# Changing a minibinder against a Coriobacteriia DNA-binding protein

The target is a DNA-binding protein from Coriobacteriia, or possibly one domain of it. Its site spans strands, a glycine-containing loop and helices rich in charged residues.

Target sequence: MKHVYEFEVFLDEGRYTVWPFDFECGGTSGATFREACEMAVDWLKTVVEDYAMHDEATPEPTFDNEPRYGGRIITVAIDAGLETIPRMTAAEAARALGVSPSRVSHMIRDGLLESFKYGHNTWVTGYSVEARLRERPRAGRPKRKPAASAEDRPQALEA

Starting 70-residue minibinder: PRRRIPVEKAPFMTEQELKRLYLDVLKEAFKDFKKAKAEGKGVTIEDFFKVWREVDKEYREALEKIKARE

Backbone model:
């Protein structure tokens, strides 16, 4: 889905602050005006995905805003939503992590993996799977055997 | 004051995980600001900017540590 919002970009203590008019959660910054504009795109994508994952409607955009902090107004238009979030099934997450599907269910419940509903399925974010892979020592985790059932070995916590 | 973003853990995070933590921290800080303002505590948007600048600096430090890992 297309999302269009205005931001003010203003110089503050040697950096360009990017401040949203329509979101109540602060903004971002860049070392140059160009970088600040790039950060605005990245910030808006992150925020829109977060709203979508929580089943929250994004605020109604406003336009023709006046600068409040002596800056410039930019308009950012992006394509974002649940459809843009990297995702996999619980079974795919289990294979990627080398754990059982039931372990994935426990990890979701404990907040170690992030999930959301899209269509008639529950999905695990690729973001959260990547985060768990980066936390763990690379050695010591056995791969699941392809010929085994969907269930496999529990996660090795001391590896 | 305590760091809101655990910069020392950054080398073990992805950029996307860091961005989500940054957003969560800012949402909570803004919620606290709105509550204080509604309670008549005399806070202004400039007080929120001070908090935001600290969090943004911590975020940028964490991001640099992630990139240095590369």

The binder has three helices. Positions 8–12 lie in the first, 13–14 in a connecting loop, 16–34 in the second and 45–69 in the third. All changes are to the binder, and target residues are marked as such. Every structure and outcome here is a model prediction, untested by experiment.

## Trial 1: phenylalanine 12 to tyrosine, lysine 19 to arginine, lysine 34 to glutamate, arginine 69 to phenylalanine

These changes give a predicted gain and become the working design. Arg19 trades a salt bridge with target Asp42 for packing that extends to target Thr46, while Glu34 leaves target Glu24. Phe69 removes a positive charge beside target Arg134, which hydrogen-bonds to the binder backbone at 11 and 13 in the shifted pose. That anchoring may explain the gain, though no change is isolated.

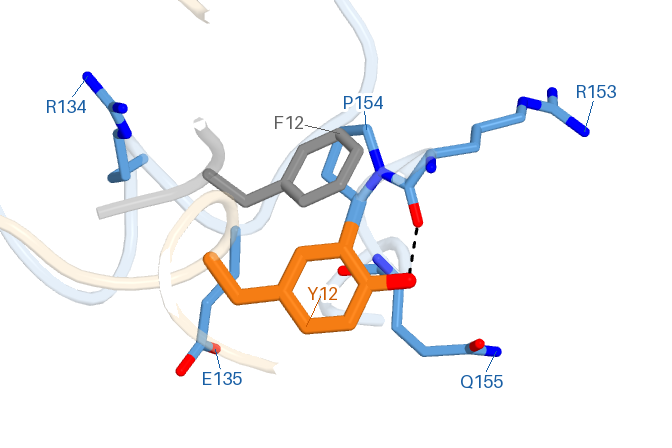
Phenylalanine 12 (gray) to tyrosine (orange), with target Arg134, Glu135 and Pro154 (blue). Here and below, any dashes link polar atoms that lie close in one sampled model; the description keeps to bonds found in a majority of the models.

## Trial 2: arginine 20 to isoleucine, phenylalanine 48 to tyrosine, arginine 60 to glutamate, alanine 68 to leucine

The predicted loss is large, and the changes are dropped. The model cannot place this binder reliably. Possibly it misses Arg20's salt bridge to target Glu114, or the new hydroxyl fits poorly against target Trp19 and Gly26.

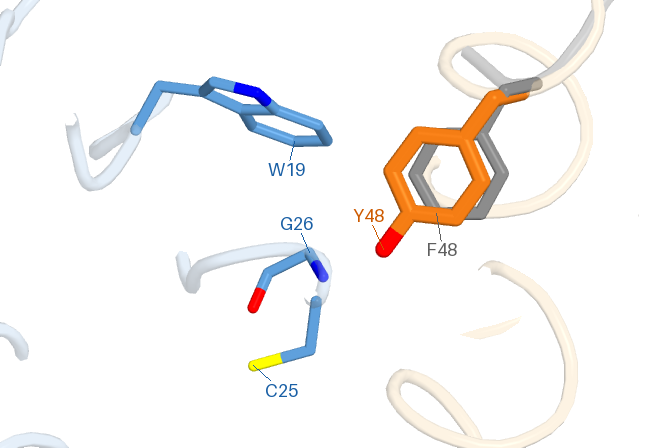
Phenylalanine 48 to tyrosine, overlaid on the earlier pose, with target Trp19 and Gly26.

## Trial 3: glutamate 8 to phenylalanine, arginine 20 to glutamine, arginine 53 to phenylalanine, lysine 65 to glutamate

This much poorer predicted binder is set aside. The pose moves, and the replaced arginines' salt bridges to target Glu114, Asp12 and Glu13 disappear. Gln20's hydrogen bond to target Asp50 apparently cannot compensate.

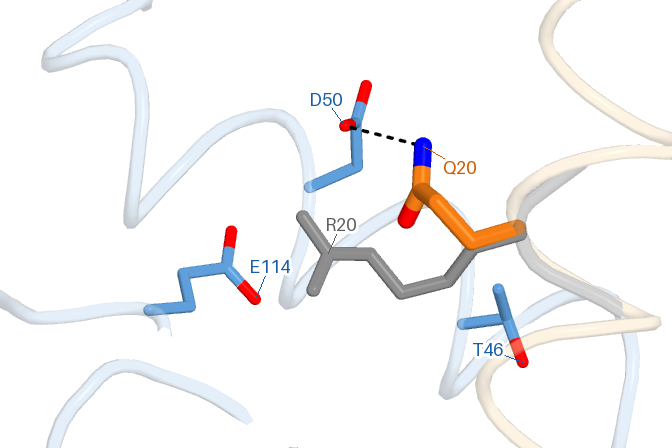
Arginine 20 to glutamine, with target Asp50 and Glu114.

## Trial 4: lysine 27 to asparagine, tyrosine 59 to phenylalanine, lysine 65 to arginine, glutamate 70 to glutamine

By the model, binding is far less likely, so the working design stands. Neutral Asn27 and terminal Gln70 give up salt bridges to target Asp50 and Arg134, a plausible cause. Phe59 still rests against target Met39.

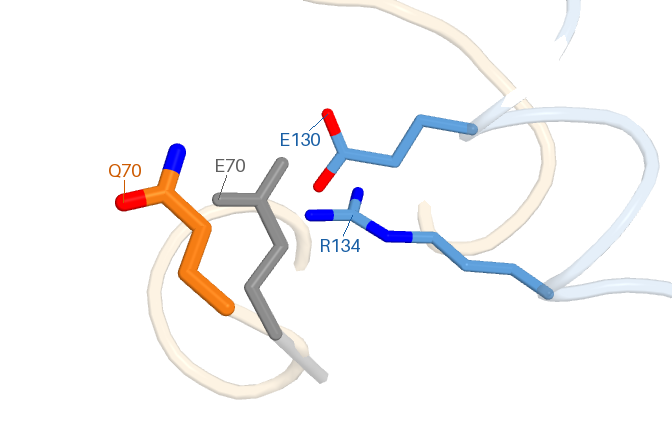
Glutamate 70 to glutamine, with the earlier binder overlaid on the new pose near target Arg134.

## Trial 5: tyrosine 12 to glycine, phenylalanine 30 to tryptophan, tryptophan 52 to phenylalanine, isoleucine 66 to valine

Predicted binding is about level, and nothing is kept. Phe52 lacks the ring NH that can bond to the backbone of target Gly27, but retains most of the packing. Trp30 reaches target Trp19 and Val66's backbone bonds to target Arg134, perhaps offsetting that.

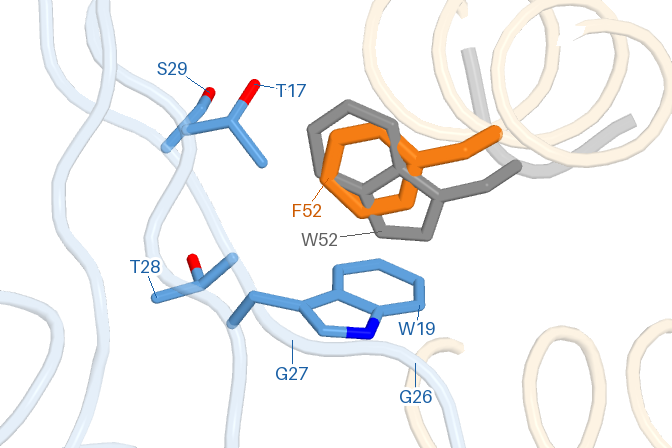
Tryptophan 52 to phenylalanine, with target Trp19 and Gly27.

## Trial 6: leucine 26 to lysine, aspartate 56 to alanine, lysine 65 to glutamate

A large predicted loss rules these out. Ala56 cannot hydrogen-bond to target Ser29, and the binder shifts. Lys26 bonds to the backbone of target Gly27, but its charge may be costly where leucine lay against target Gly26.

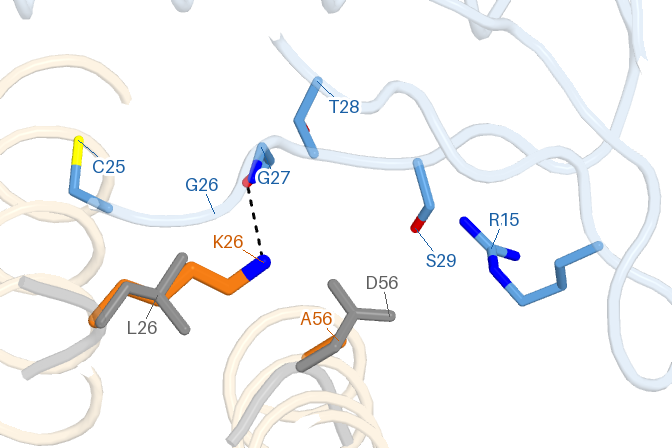
Leucine 26 to lysine and aspartate 56 to alanine, with target Gly27 and Ser29.

## Trial 7: tyrosine 22 to arginine, leucine 23 to valine, tyrosine 59 to arginine

The variant is a far poorer predicted binder and is discarded. In an altered pose, Arg22 loses tyrosine's hydrogen bond to target Gly27, and shorter Val23 no longer reaches target Val47. Arg59 leaves target Met39 and approaches target Arg15, which probably repels it.

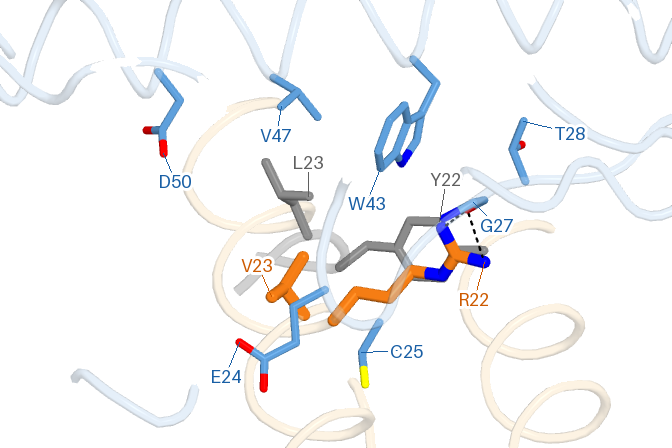
Tyrosine 22 to arginine and leucine 23 to valine, with target Gly27 and Val47.

## Trial 8: proline 11 to alanine, tryptophan 52 to phenylalanine, phenylalanine 69 to arginine

This is a better predicted binder and becomes the working design. Restored Arg69 now hydrogen-bonds to the backbone of target Arg134 and Arg136, despite their like charge. Ala11 keeps its backbone bond, and Phe52 covers target Thr17 and Gly27–Ser29. Tyr22 switches its hydrogen bond to target Thr28, and Asp56 pairs with target Arg15. Since Phe52 also appears in the level trial 5, Arg69 is a plausible but unproven contributor.

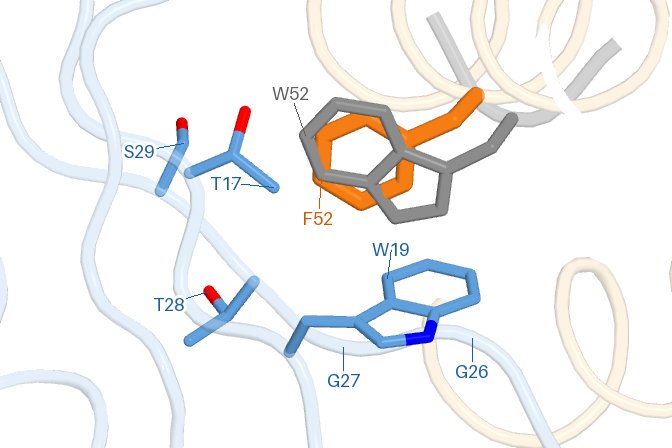
Tryptophan 52 to phenylalanine, with target Thr17, Thr28 and Ser29.

## Trial 9: methionine 13 to glutamine, glutamate 17 to leucine, phenylalanine 52 to isoleucine, arginine 53 to lysine

The model finds binding much less likely, leaving the working design unchanged. Leu17 forfeits the salt bridge to target Arg132, and Lys53 holds target Asp12 but not Glu13. The binder moves and loses its backbone bonds from 11 and 13 to target Arg134, probably compounding the damage.

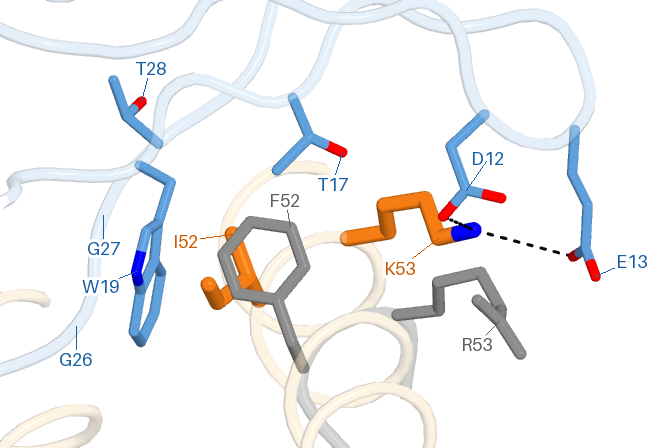
Phenylalanine 52 to isoleucine and arginine 53 to lysine, with target Asp12, Glu13 and Trp19.

## Trial 10: methionine 13 to aspartate, glutamine 16 to methionine, arginine 20 to lysine, arginine 60 to glutamine

These bring a large predicted loss and are dropped. Met16 and Lys20 keep their predecessors' partners, but Asp13 sits beside negative target Glu135. Repulsion may explain the shifted pose and the broken backbone bonds to target Arg134.

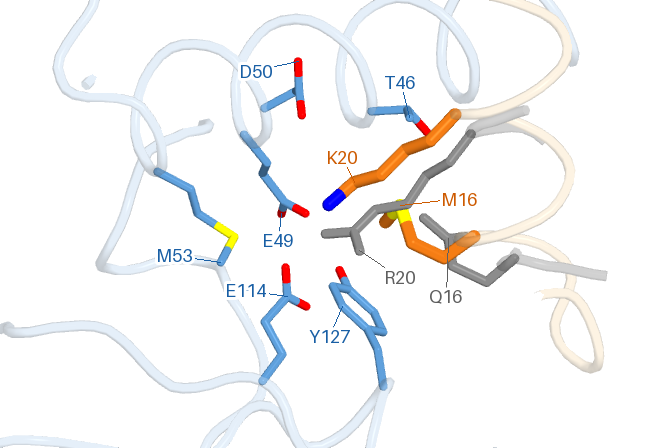
Arginine 20 to lysine and glutamine 16 to methionine, with target Glu114 and Tyr127.

## Trial 11: glutamate 17 to serine, tyrosine 22 to methionine, phenylalanine 30 to tyrosine, phenylalanine 52 to isoleucine

The working design stays, as this is a much poorer predicted binder. With the pose displaced, Ser17 loses target Arg132, Met22 loses target Thr28, and Ile52 contacts only target Trp19. Tyr30 keeps its packing. A flat ring at 52 may cover the target's strands better than a branched chain.

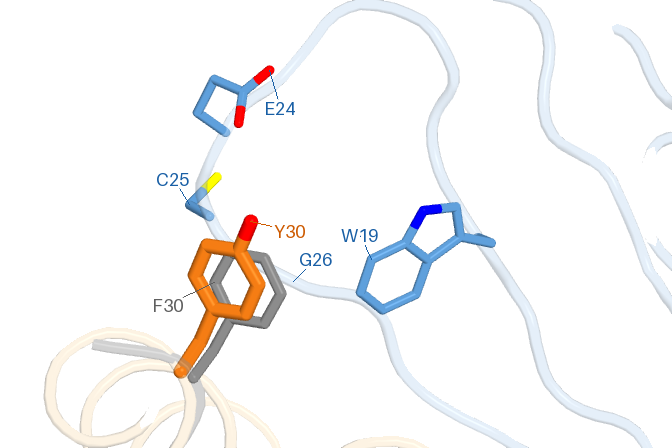
Phenylalanine 30 to tyrosine, with the earlier binder overlaid on the new pose near target Trp19 and Cys25.

## Trial 12: leucine 26 to alanine, phenylalanine 52 to alanine, glutamate 70 to aspartate

A steep predicted loss excludes this set. No reliable pose emerges, but the small alanines presumably leave target Gly26–Ser29 poorly covered.

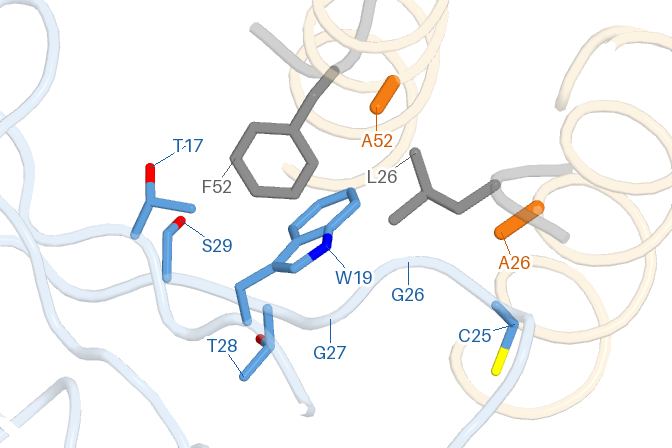
Phenylalanine 52 and leucine 26 to alanine, with target Gly26–Ser29.

## Trial 13: glutamine 16 to glycine, phenylalanine 30 to tyrosine, phenylalanine 49 to leucine

This variant is far less likely to bind, by the model, and is not kept. Gly16 only grazes target Tyr127, Tyr30 loses target Trp19, and Leu49 loses target Phe10 and Tyr69. Thinner packing against these rings is a likely cause.

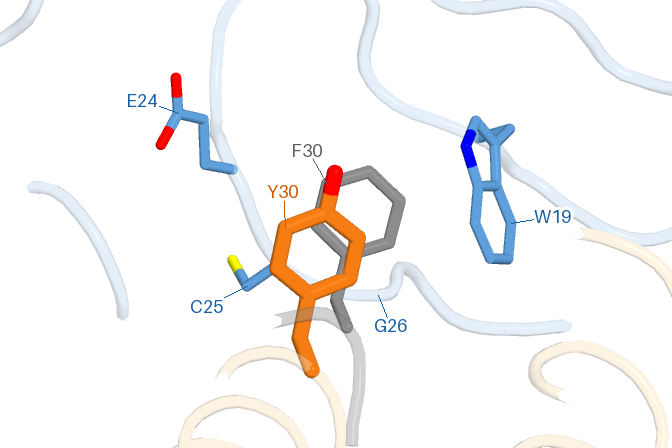
Phenylalanine 30 to tyrosine, with target Trp19, Glu24 and Cys25.

## Trial 14: methionine 13 to aspartate, aspartate 56 to serine, tyrosine 59 to valine

The changes are discarded after a large predicted loss. The placement is too uncertain to read contacts. Serine lacks the charge that paired with target Arg15, and valine may fall short of target Met39.

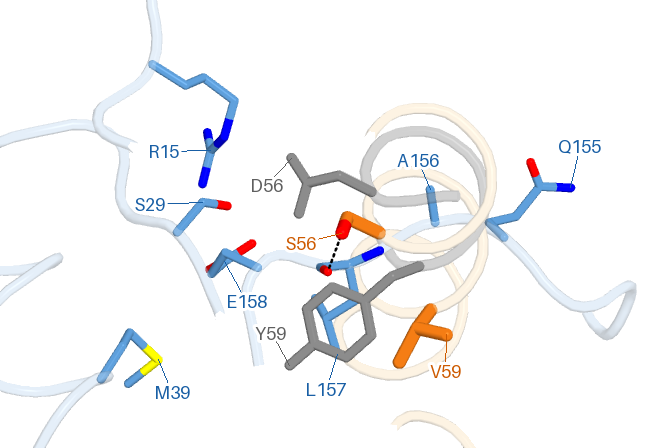
Aspartate 56 to serine and tyrosine 59 to valine, with target Arg15, Ser29 and Met39.

## Trial 15: leucine 26 to tyrosine, phenylalanine 30 to tyrosine, arginine 69 to lysine

The result is a far poorer predicted binder, and the working design holds. Bulkier Tyr26 comes off target Gly26, and Tyr30 retains only target Glu24. Lys69 makes no lasting contact, suggesting that charge alone cannot replace arginine's several hydrogen-bond donors.

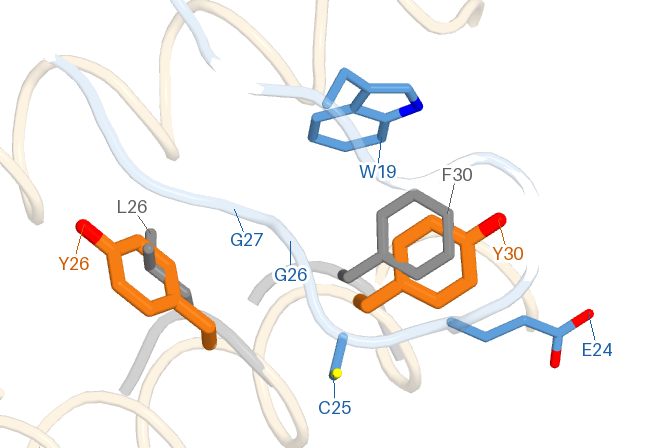
Phenylalanine 30 and leucine 26 to tyrosine, with target Trp19 and Glu24–Gly27.

## Trial 16: methionine 13 to serine, glutamine 16 to asparagine, aspartate 56 to asparagine

The predicted loss is large, so none carries forward. Asn16 still meets target Tyr127. Asn56 keeps its hydrogen bond to target Ser29 but loses the salt bridge to target Arg15. That may matter, as may the lost backbone bonds at 11 and 13.

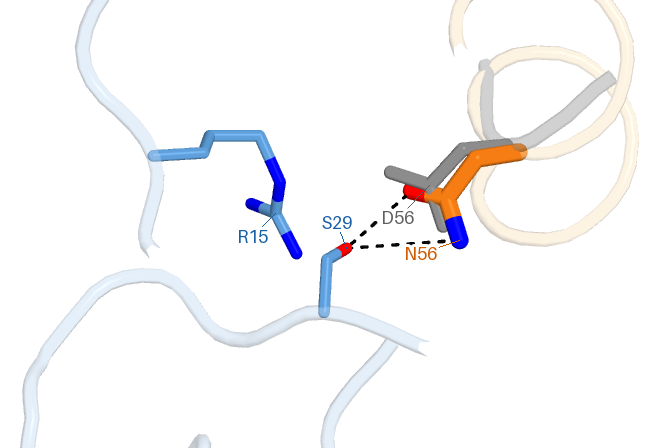
Aspartate 56 to asparagine, with target Arg15 and Ser29.

## Trial 17: methionine 13 to glutamine, threonine 14 to aspartate, leucine 26 to histidine

This poorer predicted binder is not adopted. Gln13 keeps its backbone bond and His26 still meets target Gly26. However, the pose shifts, Asp14 loses packing against target Glu130 and Arg134, and Ala11's backbone bond breaks, suggesting a less well seated binder loop.

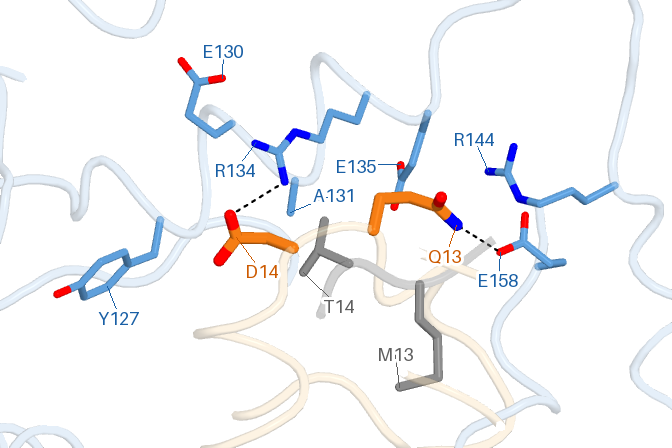
Threonine 14 to aspartate and methionine 13 to glutamine, with target Glu130, Ala131 and Arg134.

## The final design

The best design comes from trial 8 and is a far better predicted binder than the start, with a confidently modelled interface. It carries Ala11, Tyr12, Arg19, Glu34 and Phe52, with Arg69 restored.

Final sequence: PRRRIPVEKAAYMTEQELRRLYLDVLKEAFKDFEKAKAEGKGVTIEDFFKVFREVDKEYREALEKIKARE

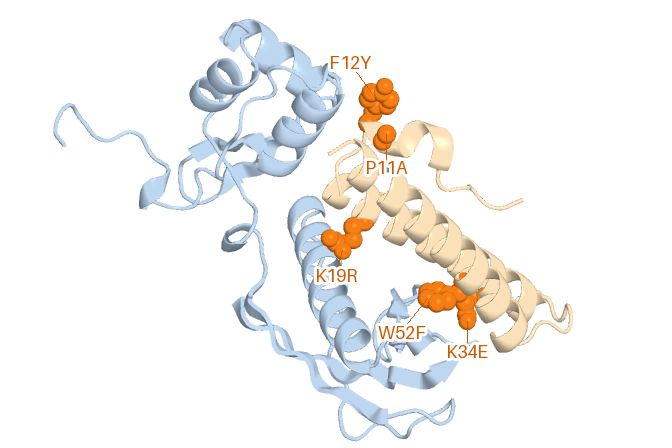
The final complex, with the target pale blue, the binder pale orange and side chains differing from the start as orange spheres.

## What this target wants

Because changes always come in groups, preferences at single positions are inferences. The predictions favor hydrophobic cover around target Trp19 and the glycine loop, from binder Leu26 and aromatic rings at 30, 48, 49 and 52. Around this patch they favor complementary charges: binder Glu17, Arg20, Lys27, Arg53 and Asp56 facing target Arg132, Glu114, Asp50, Asp12/Glu13 and Arg15, respectively. They also favor holding target Arg134 with the binder backbone at 11 and 13, together with binder Arg69 and Glu70.

The predictions disfavor sets of changes that remove the ring at binder 22, 49, 52 or 59, add a hydroxyl at 30 or 48, neutralize those paired charges, or put aspartate at 13 or 14.